Designing a minibinder against an AMP-binding enzyme

A proline closes the target chain, presenting its nonpolar ring beside a patch of strands bordered by charged side chains. The target is an AMP-binding enzyme from Flavobacterium collinsii, possibly just one domain of it.

Target sequence: RKDNQVKIRGYRIELGEIENVLSSVRGISQCCVLAKEDSNDTKRLVGYVVSEGKLDKSYLEEQLKLSLPEYMVPMIWVELAEMP

Starting binder, 93 residues: EDDDDEEIEILVDLLEIAFKRLNRSKTNDKEAIKKTAEVLGRLFPQYIPNYDDLFVKLDFKIYAERYKKADDKKKKRIKTMWEALKKFFKKLQ

Backbone model:
């Protein structure tokens, strides 16, 4: 959808697509992905997750790479107790 | 010193997430708005430990005092999202 679409390094990225894949990963009950702008007008992806167990960042990244190109895989992760 | 910037970053993200999820629920659902306010009130103390009044009042003045060290771009984005969320929270009154 255009409402959740961002552009990062020339790629058009639908955040909902990342969230759909992330929500199917075992142990993830809720998730939200944000595109955050750094000081150089470069956007980065941040993944917010509610996990049923201990969060394993390497596992999440590996699972996402099975379905998504690397530029769609968030590099920053934040674990929440629940989604607001 | 940089801990304040991280707290502000987390606050901005939590507000943005709340706004994104409220917008999906069509904005006039009082129960969704109430749940969002309650969740924010529980999350802020867990992730922003020096933030003692926001979760109850969501007061811009307290918010602005925490932003003294934030850059101008973050301050403007945070203010914009705060004003949007205040519209949702006014519906609880």
């Amino acid at each position: 959808r255009k409402d959740n679409q961002v552009k990062i390094r020339g790629y058009r990225i639908e955040l909902g697509e990342i969230e759909n894949v992330l929500s199917s990963v075992r142990g993830i009950s809720q998730c939200c992905v944000l595109a955050k702008e750094d000081s150089n007008d470069t956007k980065r992806l941040v993944g917010y997750v509610v996990s049923e167990g201990k969060l394993d960042k390497s596992y999440l990244e590996e699972q996402l790479k099975l379905s998504l190109p690397e530029y769609m895989v968030p590099m920053i992760w934040v674990e929440l107790a629940e989604m607001p | 010193e940089d801990d304040d910037d991280e707290e502000i970053e987390i606050l901005v993200d939590l507000l943005e997430i709340a706004f994104k999820r409220l917008n999906r629920s069509k904005t006039n659902d009082k129960e969704a708005i109430k749940k969002t306010a309650e969740v924010l009130g529980r999350l802020f103390p867990q992730y922003i430990p020096n933030y003692d009044d926001l979760f109850v009042k969501l007061d811009f003045k307290i918010y602005a005092e925490r932003y003294k060290k934030a850059d101008d771009k973050k301050k403007k984005r945070i203010k914009t999202m705060w004003e949007a969320l205040k519209k949702f929270f006014k519906k609880l009154q």

All structures and outcomes here are unverified predictions from a structural model, not measurements.

At the start, the binder's first helix crosses the target's strands at C32, L34, K36 and Y48, while its second helix meets the target loop bearing E82 and that proline, P84. Each variant is made from the working design, the best one so far.

Relative to the working design, D13→Y, L40→H and K73→I together are predicted to weaken the association greatly. Binder D13 normally forms a salt bridge with target K36 and a hydrogen bond to target Y48. Binder L40 rests on target P84, and K73, in helix 4, has no lasting contact. The variant cannot be placed reliably on the target. Lost charge pairing or a polar ring against the proline could be responsible, but the mutations cannot be separated.

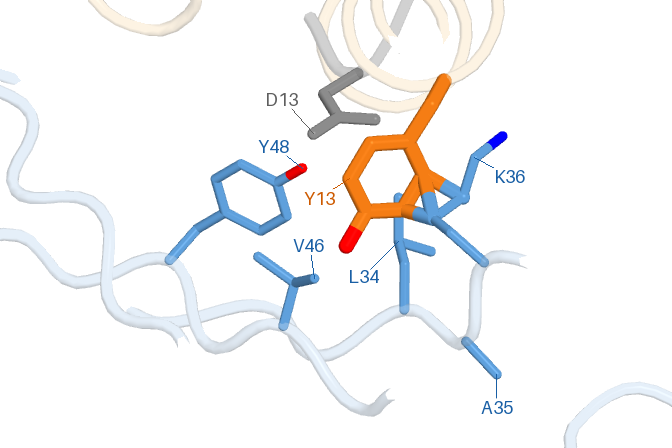
Binder D13→Y, with the old side chain gray, the new one orange, and target residues including L34, K36 and Y48 blue. Here and below, any dashes link polar atoms that lie close in one sampled model; the text counts only contacts that most of the models share.

Following V39→L, predicted binding is reduced. Binder V39, in helix 2, sits against target E82 and P84, and with leucine no dependable arrangement emerges. The spot may suit a short side chain better than a longer one.

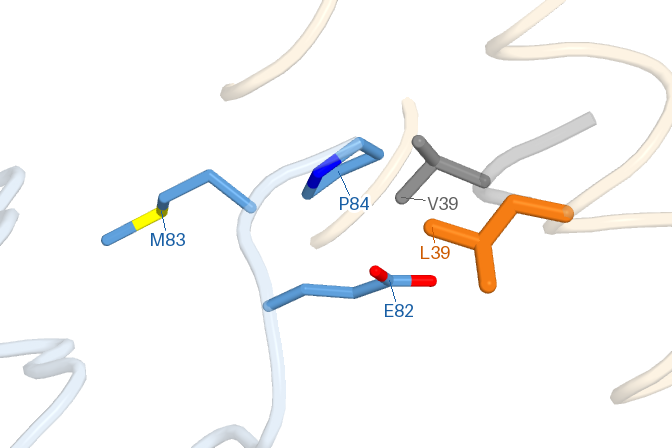
Binder V39→L beside target E82, M83 and P84.

Engagement of the target by the I17→L variant wanes in the model. Binder I17 reaches from helix 1 among target C32, L34, Y48 and P84. The variant's placement is uncertain, but since leucine keeps the size and moves the branch point, shape probably matters here.

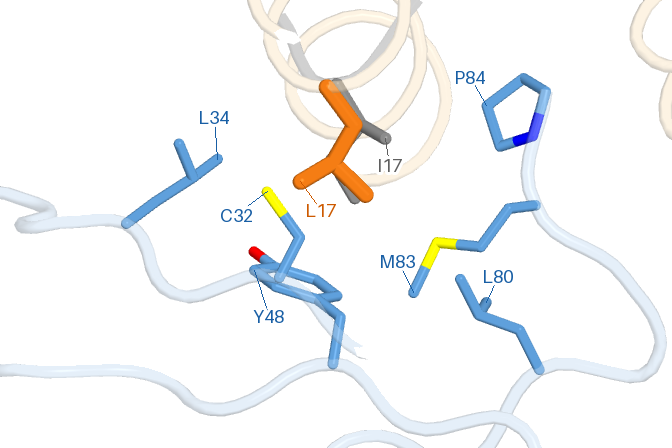
Binder I17→L among target C32, L34, Y48 and P84.

The binder carrying E7→K, K30→P and Y47→F is predicted to outperform the working design. Binder positions 7 and 30 make no steady contact before or after. F47 now grazes target L80, and binder I17 gains target M83. Dropping the hydroxyl may help the ring approach a nonpolar surface, though no mutation can be credited alone. All three are carried forward.

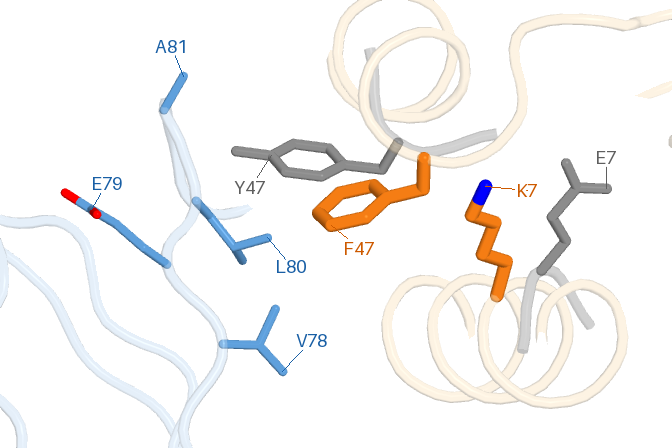
Binder Y47→F and E7→K, with target V78, E79, L80 and A81.

Relative to the working design, L14→F leaves the computed association about the same. In helix 1, leucine touches target L80 and P84, whereas phenylalanine keeps only L80. The binder also loses E9's salt bridge to target K36 and D13's hold on target L34 and hydrogen bond to Y48. The contacts do not explain why this costs so little. Leucine stays.

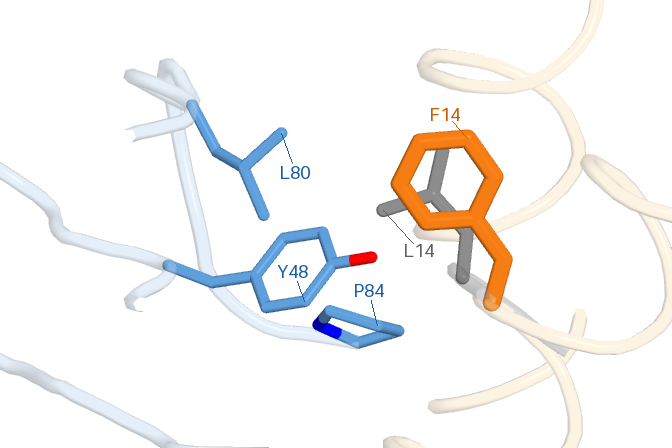
Binder L14→F near target Y48, L80 and P84.

Following P45→S, expected binding is essentially unaltered. Neither residue at this helix 2 position engages the target steadily, and the mutation is not kept.

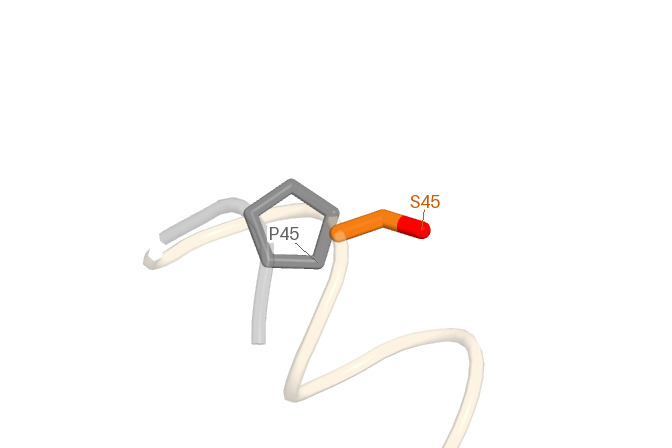
Binder P45→S, with no target residue near enough to draw.

Modelled engagement by the I17→N variant wanes sharply. Isoleucine lies against target C32, L34, Y48, M83 and P84, while asparagine yields no trustworthy complex. A polar amide would presumably shed water here without finding good partners. Together with the milder loss for leucine, this suggests a need for both hydrophobicity and shape.

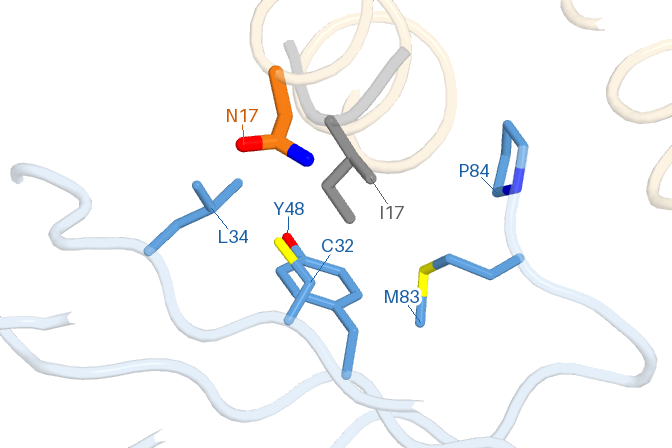
Binder I17→N among target C32, L34, Y48, M83 and P84.

The binder carrying I10→A is predicted to underperform the working design. Binder I10, in helix 1, only brushes target Y48. Alanine loses that touch, and binder I17 loses target M83, so bulk at this edge may help seat the helix.

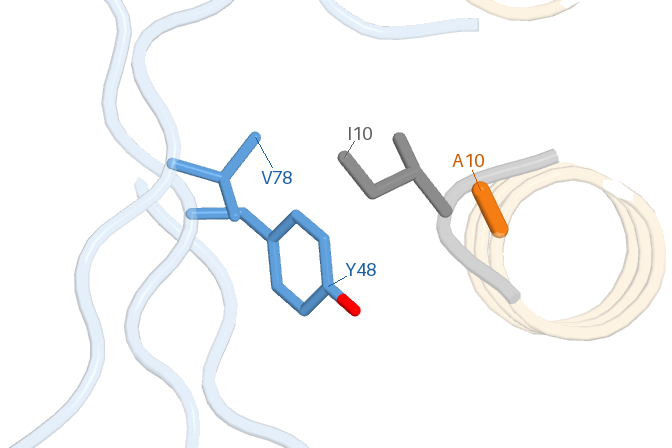
Binder I10→A near target Y48 and V78.

Relative to the working design, E16→Q, R42→D and L43→I weaken the predicted association. Binder position 16 loosens its contact with target L34, while position 43 keeps target P84 and adds E82. Binder R42's salt bridge with target E82 gives way to neighbouring negative charges, and binder I17 loses target M83. Repulsion is a plausible cause, but it is not tested alone.

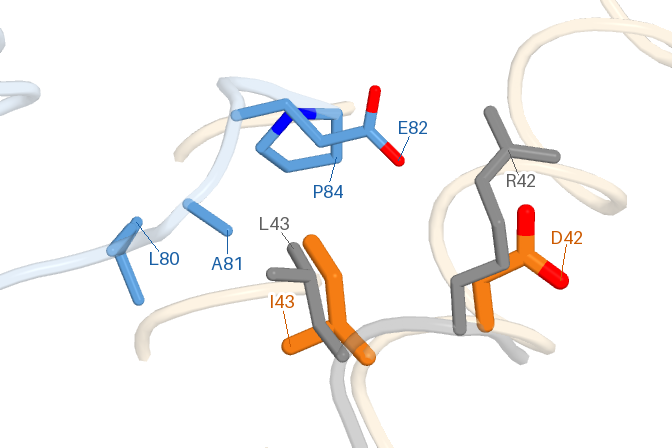
Binder L43→I and R42→D beside target L80, A81, E82 and P84.

Following D13→K, computed binding is greatly reduced, and the binder finds no reliable position. Aspartate pairs with target K36, hydrogen-bonds to Y48 and touches L34, whereas lysine would bring like charge to K36. A need for the carboxylate would fit both this result and the earlier variant containing tyrosine.

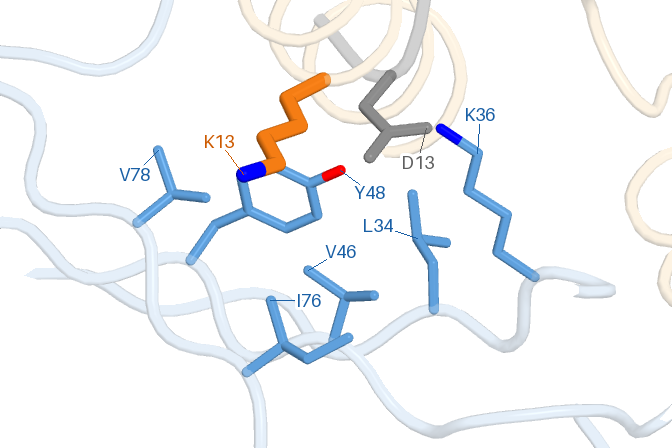
Binder D13→K near target L34, K36 and Y48.

Engagement by the K26→G variant is predicted to intensify greatly. This binder loop position has no steady target contact in either form. Elsewhere, binder I10 gains target V78, binder A18 eases off target P84, and binder K20 loses its salt bridge to target E19 and its hydrogen bond to the V33 backbone. These shifts do not readily explain the gain, though glycine may let the loop turn with less strain. The mutation joins the working design.

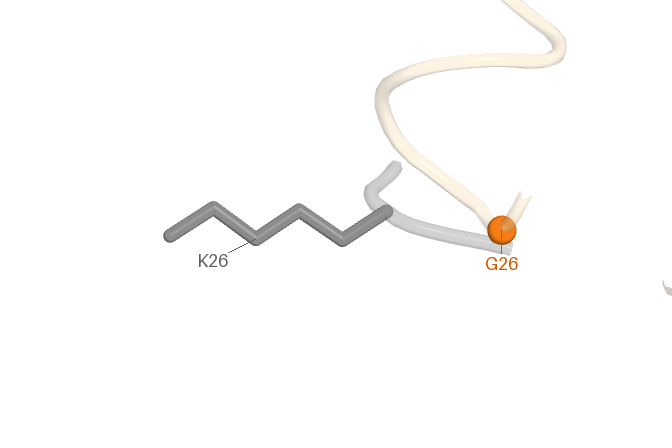
Binder K26→G, with no target residue close enough to appear.

The binder carrying L43→N, P45→Q and D71→S falls far below the working design in predicted binding. Binder L43's packing against target E82 and P84 is traded for a hydrogen bond to the E82 backbone. Binder positions 45 and 71 stay out of steady contact. Although binder A18 and R21 gain target P84 and M83 respectively, the new contacts apparently do not compensate.

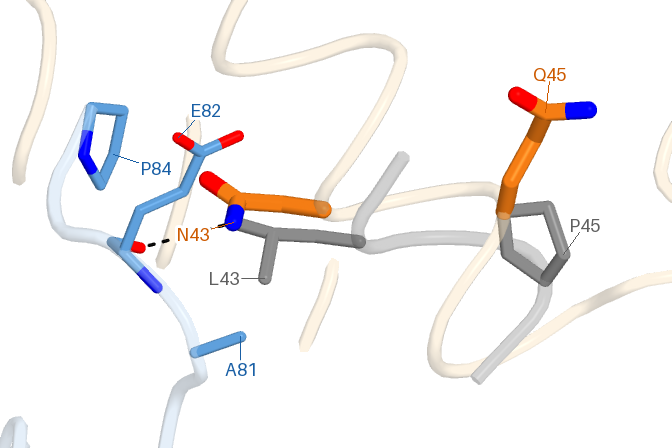
Binder L43→N and P45→Q, with target A81, E82 and P84.

Relative to the working design, L43→N alone greatly weakens the modelled association, this time leaving no credible docking. It is therefore sufficient for a large loss, probably because it strips nonpolar cover from target E82 and P84.

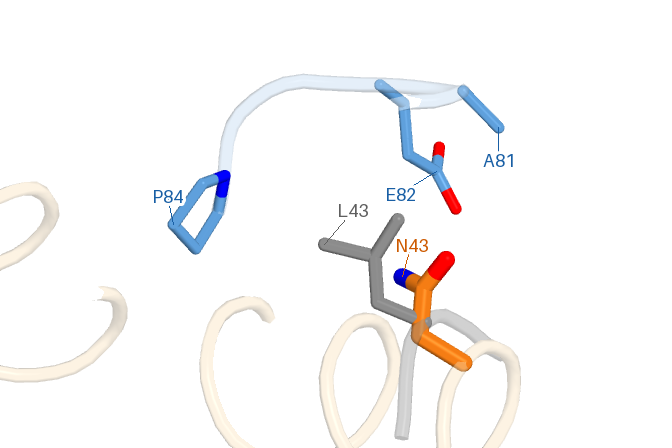
Binder L43→N beside target A81, E82 and P84.

Following K61→S, predicted binding is sharply reduced. Neither residue at this helix 3 position holds the target, and binder A18, K20 and R21 even gain contacts with target P84, E19 and M83 respectively. The contacts do not account for the loss. Serine, a poorer helix former, may unsettle the binder's fold.

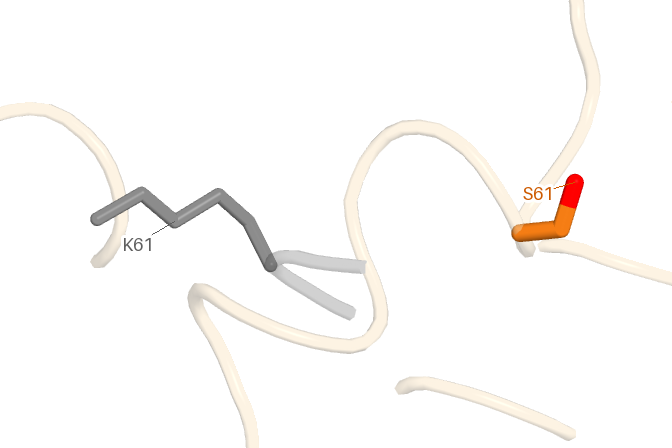
Binder K61→S, with the old binder laid onto the new pose and no target residue near enough to draw.

Expected engagement by the variant with A18→M, Q46→S and F47→Y wanes steeply. Beforehand, binder A18 and Q46 skim target P84 and A81 respectively, and binder F47 lies against target V78 and L80. Afterwards the placement is unresolved. Methionine might crowd the proline, or the restored hydroxyl might suit the nonpolar patch poorly, but neither effect is isolated.

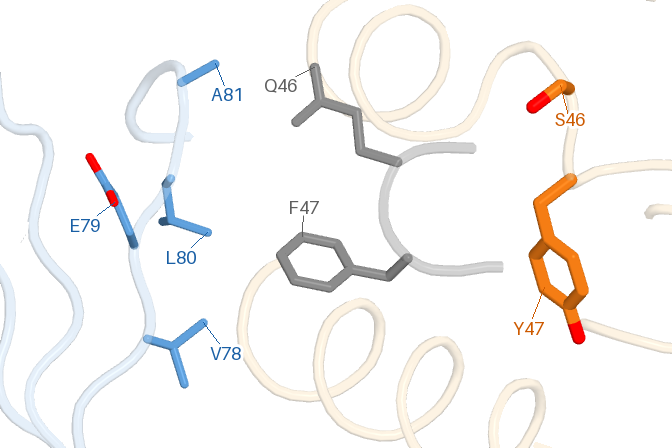
Binder F47→Y and Q46→S, with the variant laid onto the earlier design's pose near target V78, L80 and A81.

The binder carrying D59→A is predicted to outperform the working design. This helix 3 position makes no steady contact either way, so the effect is presumably indirect. Binder A18 regains target P84, and binder K20 pairs with target E19 and touches C32. Meanwhile, binder L14, E16 and I17 lose target P84, L34 and M83 respectively. This mixed exchange offers no clear explanation. The mutation is kept.

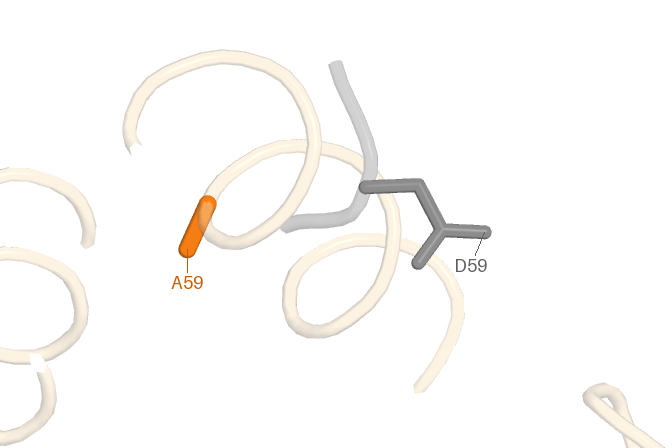
Binder D59→A, with the old binder laid onto the new pose and no target residue close enough to appear.

The best design overall carries E7→K, K26→G, K30→P, Y47→F and D59→A. It is predicted to bind far better than the start, with a confidently modelled interface.

Final sequence: EDDDDEKIEILVDLLEIAFKRLNRSGTNDPEAIKKTAEVLGRLFPQFIPNYDDLFVKLAFKIYAERYKKADDKKKKRIKTMWEALKKFFKKLQ

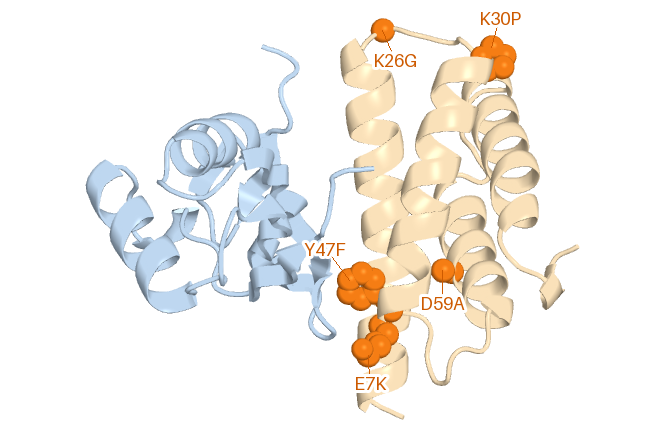
The whole final complex, with the target pale blue, the binder pale orange and side chains that differ from the start as orange spheres.

The predictions favor a closely fitted nonpolar centre. Binder position 17 prefers isoleucine against target C32, L34, Y48 and P84. Binder A18, V39, L40 and L43 surround target P84, while binder I10, L14 and F47 cover the patch at target V78 and L80.

Around that centre, the predictions favor complementary charge, most clearly aspartate at binder position 13 for target K36 and Y48. In the final model, binder E9 also pairs with target K36 and R44, binder K20 and R24 with target E19, and binder R42 with target E82, while binder R21 hydrogen-bonds to the backbone of target P84. Away from the interface, glycine at binder position 26, alanine at 59 and lysine at 61 are preferred. The predictions disfavor asparagine at binder positions 17 and 43, leucine at 17 and 39, alanine at 10, and like charge facing target K36 or, less certainly, E82.